Scientist: The target is the major tail protein from Azeevirinae, possibly a single domain of it: MTTSPRYTAAEAAYVNSRSGETTPVHWGVLDNETGLFAPFGSPSRDLAEYAAERIAANPNAGWTFVEPVDLVTEEPAAPRFEWTGADYLESGGYRSTGYGAVDHKLGRFFPFSDDPSDPDGSAFTADVAANPHKYAFATDYTITK

The starting minibinder is: SKLTKKEIKFVKKIAGMYFKDEKYIDITIKFVEGPGDLSKVVKDEEIRNIIFNLIALLKDELQ

Folding the sequences together gives this model.
Amino acid sequence: MTTSPRYTAAEAAYVNSRSGETTPVHWGVLDNETGLFAPFGSPSRDLAEYAAERIAANPNAGWTFVEPVDLVTEEPAAPRFEWTGADYLESGGYRSTGYGAVDHKLGRFFPFSDDPSDPDGSAFTADVAANPHKYAFATDYTITK
Amino acid sequence: SKLTKKEIKFVKKIAGMYFKDEKYIDITIKFVEGPGDLSKVVKDEEIRNIIFNLIALLKDELQ
Repeated sequence: MTTSPRYTAAEAAYVNSRSGETTPVHWGVLDNETGLFAPFGSPSRDLAEYAAERIAANPNAGWTFVEPVDLVTEEPAAPRFEWTGADYLESGGYRSTGYGAVDHKLGRFFPFSDDPSDPDGSAFTADVAANPHKYAFATDYTITK
Repeated sequence: SKLTKKEIKFVKKIAGMYFKDEKYIDITIKFVEGPGDLSKVVKDEEIRNIIFNLIALLKDELQ
């Protein structure tokens, strides 16, 4: 039996304890062991997935969890954008090696750093997915392992 | 403790992915830098819960 990760990106609402009103549905992090939800107000799945990775890496960091309502259960699509390493052609005409976000649909590589475990890598990848026009990219690249 | 200029740039970059309103970004920076009572500054429970989680996320990233 293959189990889901404990912490996953999910869309949910919850009841505001002060007003008694239900919040809008938004992206956050579901704890699949407790059924509780960490609200992040994330505009995208990718930012919630980043948050889920950080919670999983340090579950005792003082996160706030609430009981969710209207939990949306959808299977995530295969990721279009991914943090990876690549050899790529820079705008100056020389080849470089580094880590960044790849857009698998359009064939674009967005360089970010030389650190394969860059703590900002997931957040960068999520922002590239949401705002690709903000970032320079290479089209001549080869993914490295 | 006070954040360096580089750390403030990083916090603004990350917090800006979650909030468009600079007020909430500035509040997040303040509470990453030091202790305080967020409930006295942000009355909206929904926004406050998001800021709590964002502070935890940013402190983890800065370690």

What does the site look like?

Colleague: All the structures and binding effects here are computed, not measured. Binder helix 3 runs past target loops bearing Tyr14, Phe40, Trp63 and Thr64, and reaches Tyr50 and Arg54 on a target helix. Binder helix 1 lies alongside, touching target Phe40, Ser42 and Leu47.

Scientist: What does the candidate with binder swaps Ser39Glu + Ile50Thr + Asp60Thr do?

Colleague: It is predicted to boost binding greatly and becomes the baseline. In a binder loop, Glu39 just reaches target Arg18. On helix 3, Thr50 keeps isoleucine's contact with target Phe40 but leaves Gly41. Thr60 trades a salt bridge to target Arg54 and a hydrogen bond to Asn58 for packing against Asn58 and Trp63. This candidate cannot separate their contributions.

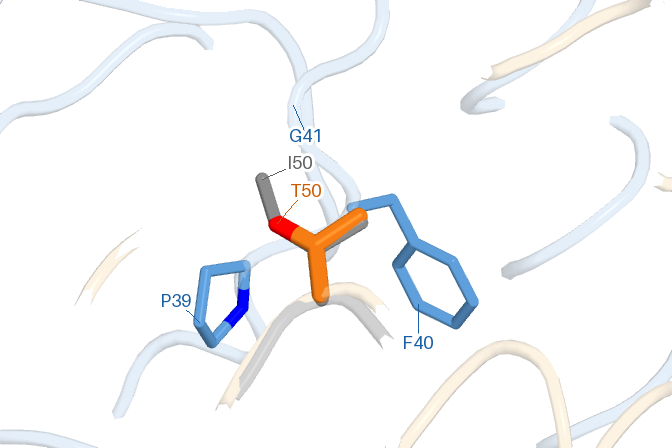
Ile50Thr is shown with the old side chain gray, the new one orange, and target Pro39, Phe40 and Gly41 blue. Each close-up shows one of several predicted models, with close polar atoms joined by dashes; some don't hold up in repeat predictions, and the text doesn't count them.

Scientist: How about Ala56Met?

Colleague: The predicted effect is neutral, so alanine stays. Both side chains rest against target Trp63 from helix 3, and methionine also reaches Gly62. There seems to be room for the longer chain, but little reward.

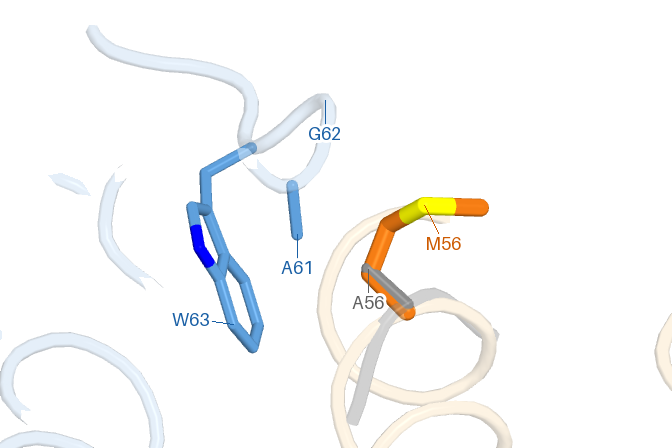
Ala56Met is shown beside target Ala61, Gly62 and Trp63.

Scientist: And Ile14Thr + Glu45Phe + Phe52Pro?

Colleague: That is predicted to destabilize the complex severely. Thr14, on helix 1, loses a faint contact with target Tyr50. Phe45 lies against target Tyr14, Val15, Asn16 and Thr23, but cannot make glutamate's hydrogen bonds to Ser17. Binder Asn49 also loses its bond to target Tyr14. Proline, lacking a backbone NH, may additionally distort helix 3.

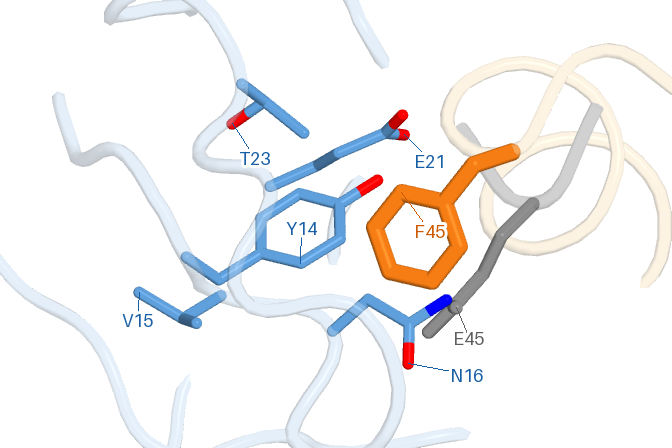
Glu45Phe appears near target Tyr14, Val15, Asn16 and Thr23, with the old binder overlaid on the new pose.

Scientist: What happens with Tyr18Ile + Phe52Lys?

Colleague: The predicted effect is positive, and both swaps enter the baseline. On helix 1, tyrosine touches target Phe40, Ser42 and Leu47 and bonds to the Leu47 backbone, while isoleucine keeps only the Leu47 packing. Binder position 52 grazes target Thr64 either way. A smaller residue at 18 may let helix 3 settle, since binder Leu57 now meets target Phe40, though lysine could contribute too.

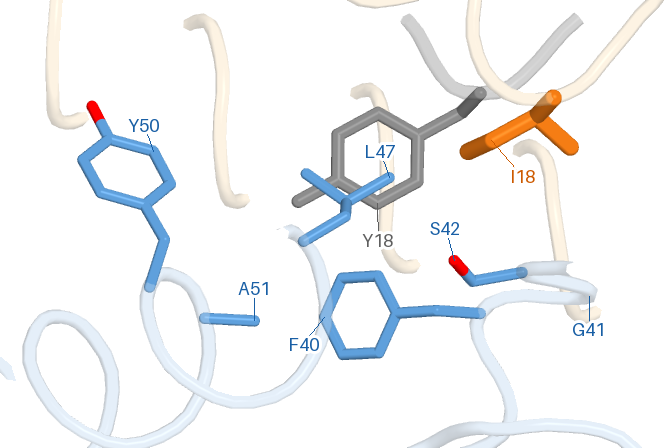
Tyr18Ile is shown among target Phe40, Ser42 and Leu47.

Scientist: What about Ile14Thr + Asn49Trp + Leu57Arg?

Colleague: It is predicted to diminish binding sharply, with no reliable bound arrangement. In the baseline, binder Ile14 skims target Leu47, binder Asn49 touches target Thr64, and binder Leu57 nestles among target Phe40, Tyr50, Arg54 and Trp63. Arginine would bring positive charge into that largely aromatic patch, next to another arginine, which is one plausible cause.

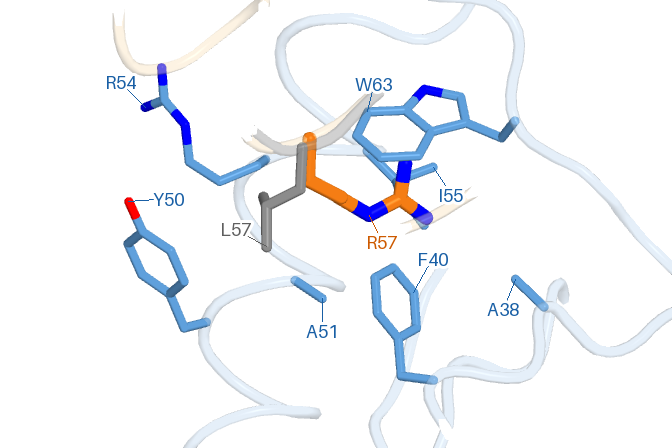
Leu57Arg is overlaid on the earlier pose among target Phe40, Tyr50, Arg54 and Trp63.

Scientist: How does Asn53Ile + Leu57Met fare?

Colleague: The predicted effect is strongly negative, and the binder's placement becomes uncertain. Binder Asn53, on helix 3, hydrogen-bonds to the backbone of target Pro39 and Thr64 while lying against Phe40. Isoleucine's side chain cannot form those bonds, although methionine at 57 may share the blame.

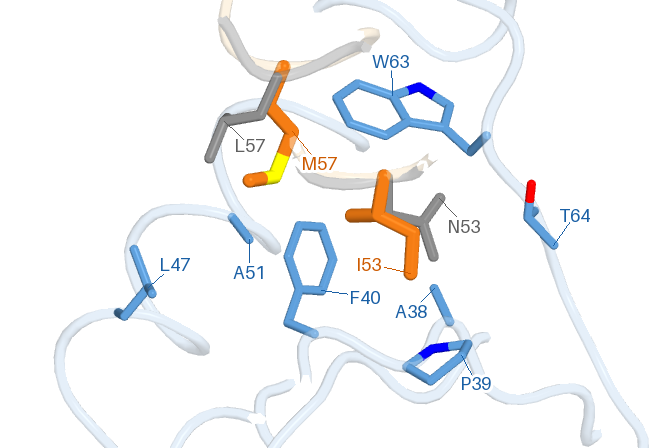
Asn53Ile + Leu57Met is overlaid on the earlier pose near target Pro39, Phe40, Trp63 and Thr64.

Scientist: And Asn49Glu + Asn53Trp + Ala56Asn?

Colleague: This candidate is predicted to destabilize the complex greatly, leaving no trustworthy contacts to read. Judging from the baseline, it would put a charge near target Thr64, replace the backbone-binding amide with a bulky ring, and set a polar group against target Trp63.

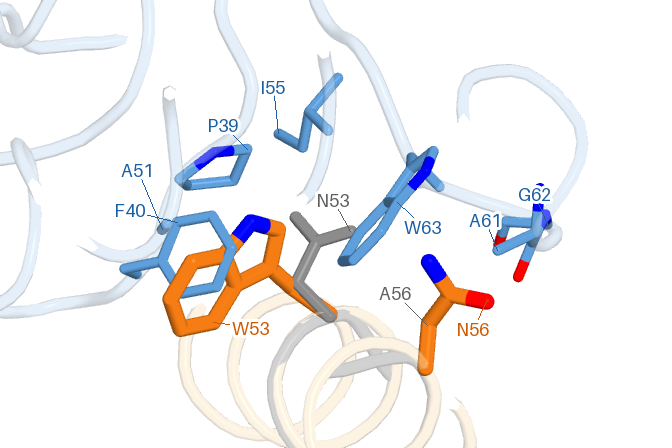
Asn53Trp + Ala56Asn is overlaid on the earlier pose near target Pro39, Phe40 and Trp63.

Scientist: What comes of Asn49Leu + Asn53Val + Leu54His?

Colleague: It is predicted to diminish binding severely, again without a dependable pose. Both helix 3 amides beside target Thr64 become hydrocarbons, and histidine replaces a leucine that only brushes target Phe40. Lost hydrogen bonding is a reasonable suspect, but no swap is isolated.

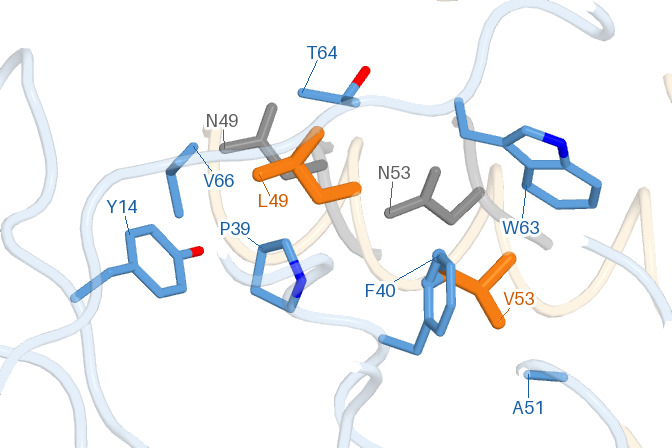
Asn49Leu + Asn53Val is shown with target Tyr14, Pro39, Phe40 and Thr64.

Scientist: What about Asn53Val + Ala56Met?

Colleague: The predicted effect is large and negative. Valine touches target Pro39 and Phe40, but the bonds to the target backbone are gone. Methionine keeps target Trp63 and adds Ala61. Since Ala56Met alone is neutral on an earlier baseline, Asn53Val probably does the damage, which suggests that packing cannot replace those bonds.

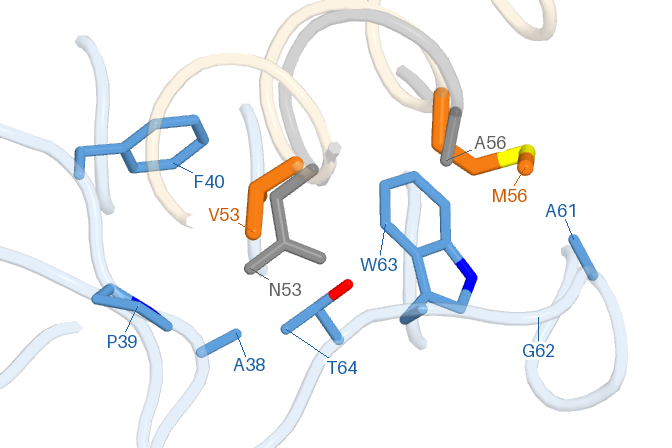
Asn53Val + Ala56Met is shown with target Pro39, Phe40, Ala61, Trp63 and Thr64.

Scientist: And Thr60Asp alone?

Colleague: It is predicted to diminish binding, so threonine stays. Aspartate replaces packing against target Asn58 with a hydrogen bond and restores the salt bridge to Arg54, while binder Glu61 loses its packing on that arginine. Perhaps the new bonds do not repay the cost of stripping water from a carboxylate.

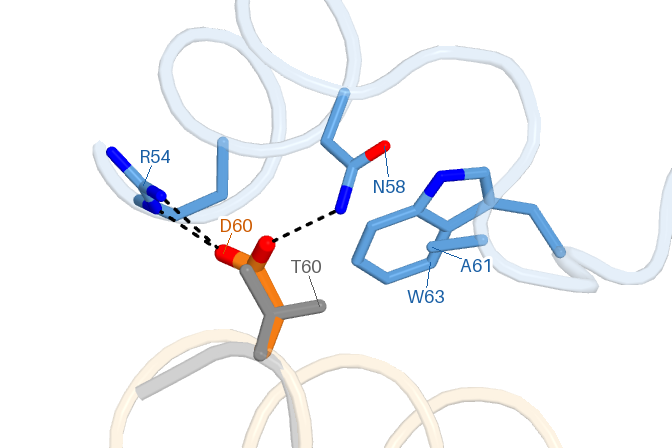
Thr60Asp is shown beside target Arg54, Asn58 and Trp63.

Scientist: How does Ile18Asn + Thr50Met + Leu54Ile do?

Colleague: It is predicted to destabilize the complex strongly. Asn18 exchanges packing on target Leu47 for a bond to the Phe40 backbone. Met50 extends beyond target Phe40 to His26 and Gly41, and Ile54 meets Phe40 more fully than leucine does. These contacts do not explain the loss.

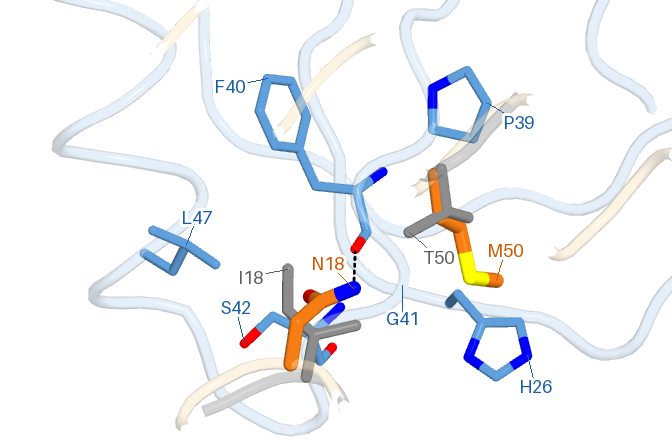
Ile18Asn + Thr50Met is shown near target His26, Phe40, Gly41 and Leu47.

Scientist: What does Asn53Asp do?

Colleague: Its predicted effect is strongly negative, with no convincing placement of the binder. Aspartate has nearly asparagine's shape, but is charged and lacks the amide NH2 that can donate to a backbone carbonyl. This single swap suggests that the target backbone at Pro39 and Thor64 needs the amide's chemistry as well as its size.

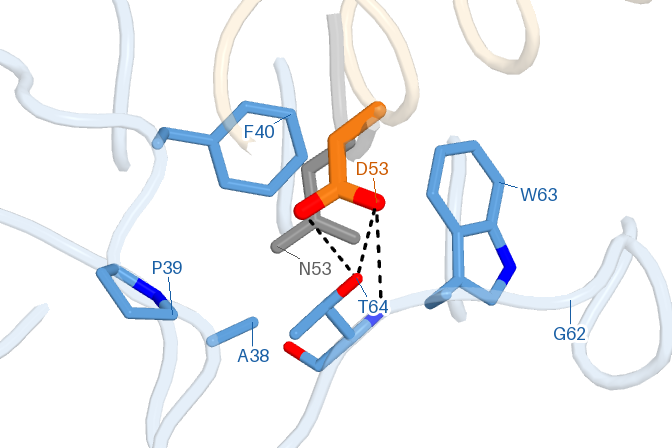
Asn53Asp is shown among target Pro39, Phe40, Trp63 and Thr64.

Scientist: And Ile18Ser?

Colleague: That swap is predicted to stabilize the complex and joins the baseline. Serine gives up packing against target Leu47 and hydrogen-bonds to the Phe40 backbone. Binder Met17 gains a backbone hydrogen bond with target Ser42, and binder Leu57 reaches target Ala51. A small polar side chain may let helix 1 fit this loop more closely.

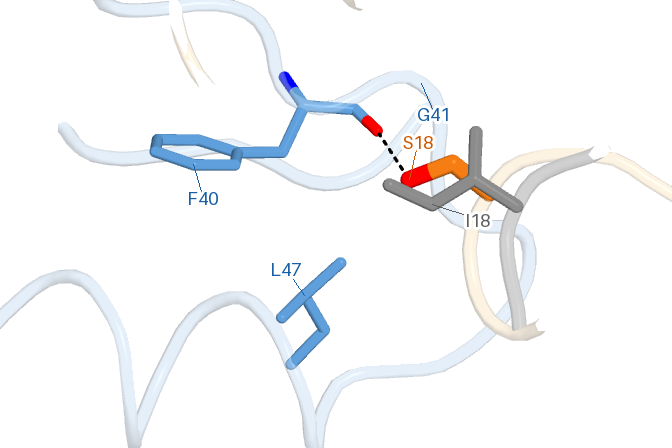
Ile18Ser is shown beside target Phe40, Gly41 and Leu47.

Scientist: What about Thr50Trp + Asn53Ala?

Colleague: The pair is predicted to diminish binding greatly, and no reliable pose emerges. Alanine cannot bond to the target backbone as asparagine does, and tryptophan may crowd the spot where threonine meets target Phe40.

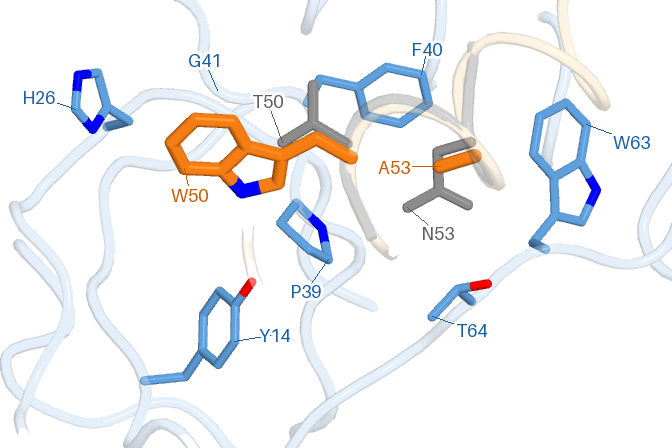
Thr50Trp + Asn53Ala is overlaid on the earlier pose near target His26, Pro39, Phe40 and Thr64.

Scientist: How about Phe10Tyr + Met17Val + Thr50Met?

Colleague: The predicted effect is negative. Either ring at binder position 10 hardly reaches target Tyr50. Val17 keeps target Leu47 but loses the Asp46 contact and the bond with Ser42, while Met50 adds target Gly41. Binder Glu61 also loses its salt bridge to target Arg54, although binder Thr60 gains hydrogen bonds there. The losses may outweigh the gains.

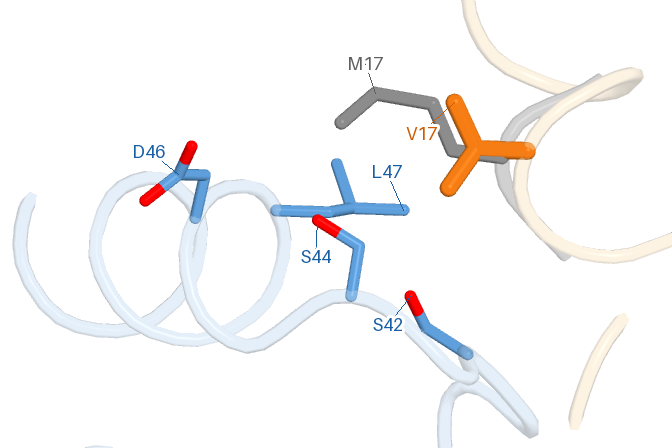
Met17Val is shown with target Ser42, Asp46 and Leu47.

Scientist: And Ser18Tyr + Lys40Glu + Ala56Gln?

Colleague: This candidate is predicted to destabilize the complex severely. Tyrosine regains its contacts with target Phe40, Ser42 and Leu47, but the hydrogen bonds made by binder Ser18 and Met17 disappear. Binder loop position 40 has no lasting contact either way, and Gln56 adds target Ala61 and Gly62 to Trp63. Bulk at 18 may hold the binder away, though the other swaps could matter.

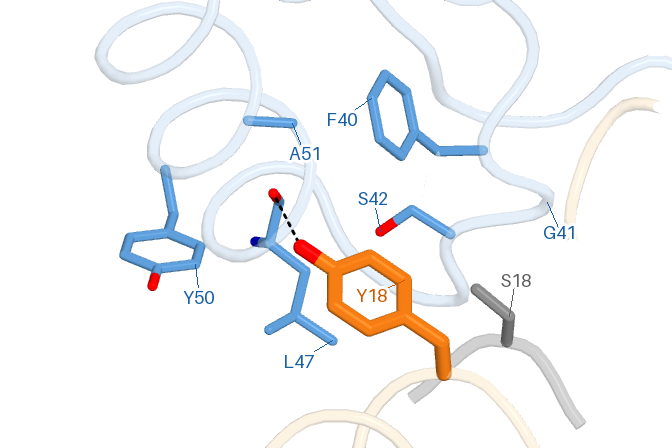
Ser18Tyr is shown among target Phe40, Ser42 and Leu47.

Scientist: What happens with Asn53Tyr?

Colleague: It is predicted to diminish binding sharply, leaving the bound arrangement unresolved. The large ring probably cannot fit where asparagine links the backbone of target Pro39 and Thor64, and its hydroxyl would lie too far out to substitute.

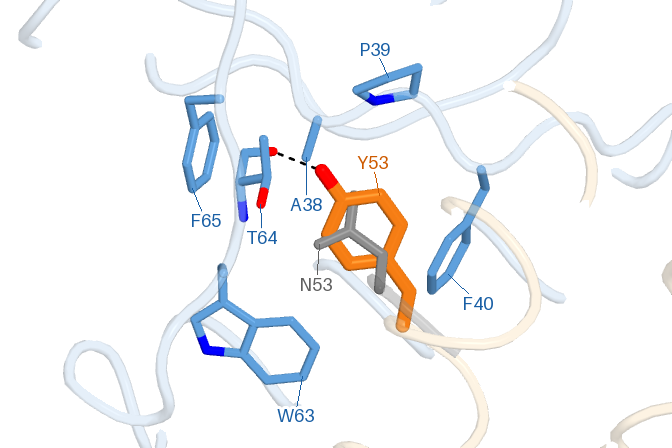
Asn53Tyr is overlaid on the earlier pose near target Pro39, Phe40 and Thr64.

Scientist: Which design is best overall?

Colleague: The one carrying Tyr18Ser + Ser39Glu + Ile50Thr + Phe52Lys + Asp60Thr, a combination predicted to boost binding greatly over the start: SKLTKKEIKFVKKIAGMSFKDEKYIDITIKFVEGPGDLEKVVKDEEIRNTIKNLIALLKTELQ

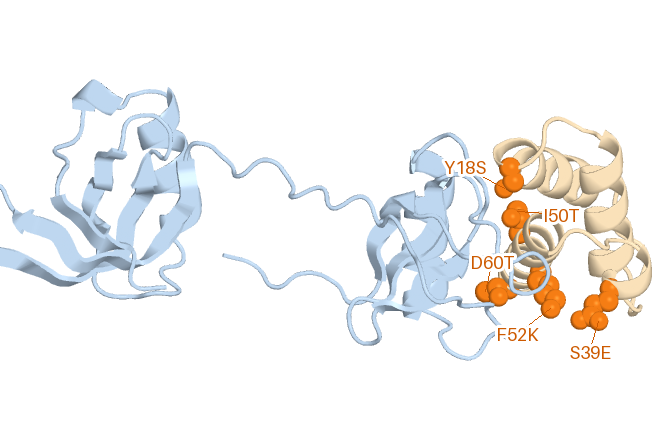
The final complex has the target pale blue and the binder pale orange, with side chains that differ from the start as orange spheres.

Scientist: So what does this target want from a binder?

Colleague: Above all, the predictions favor asparagine at binder position 53, bonding to the backbone of target Pro39 and Thor64. Every candidate replacing it fares far worse. Further along helix 3, they favor keeping hydrophobic Leu57 in the target's aromatic patch, and threonine over aspartate at 60, while alanine suffices at 56. On helix 1, they favor small, polar Ser18 against the target Phe40 backbone, with binder Met17 beside it.

The best design also keeps polar links from binder Glu45, Asn49 and Glu61 to target Ser17, Tyr14 and Arg54, respectively. Those binder residues, like Met17, Glu39, Thr50, Lys52 and Leu57, are never tested singly. Combined swaps suggest avoiding bulk at binder positions 18 and 50, charge at 57 and proline within helix 3. Extra contacts alone are a poor guide here, where the predictions favor compact side chains that pair with the target's exposed backbone.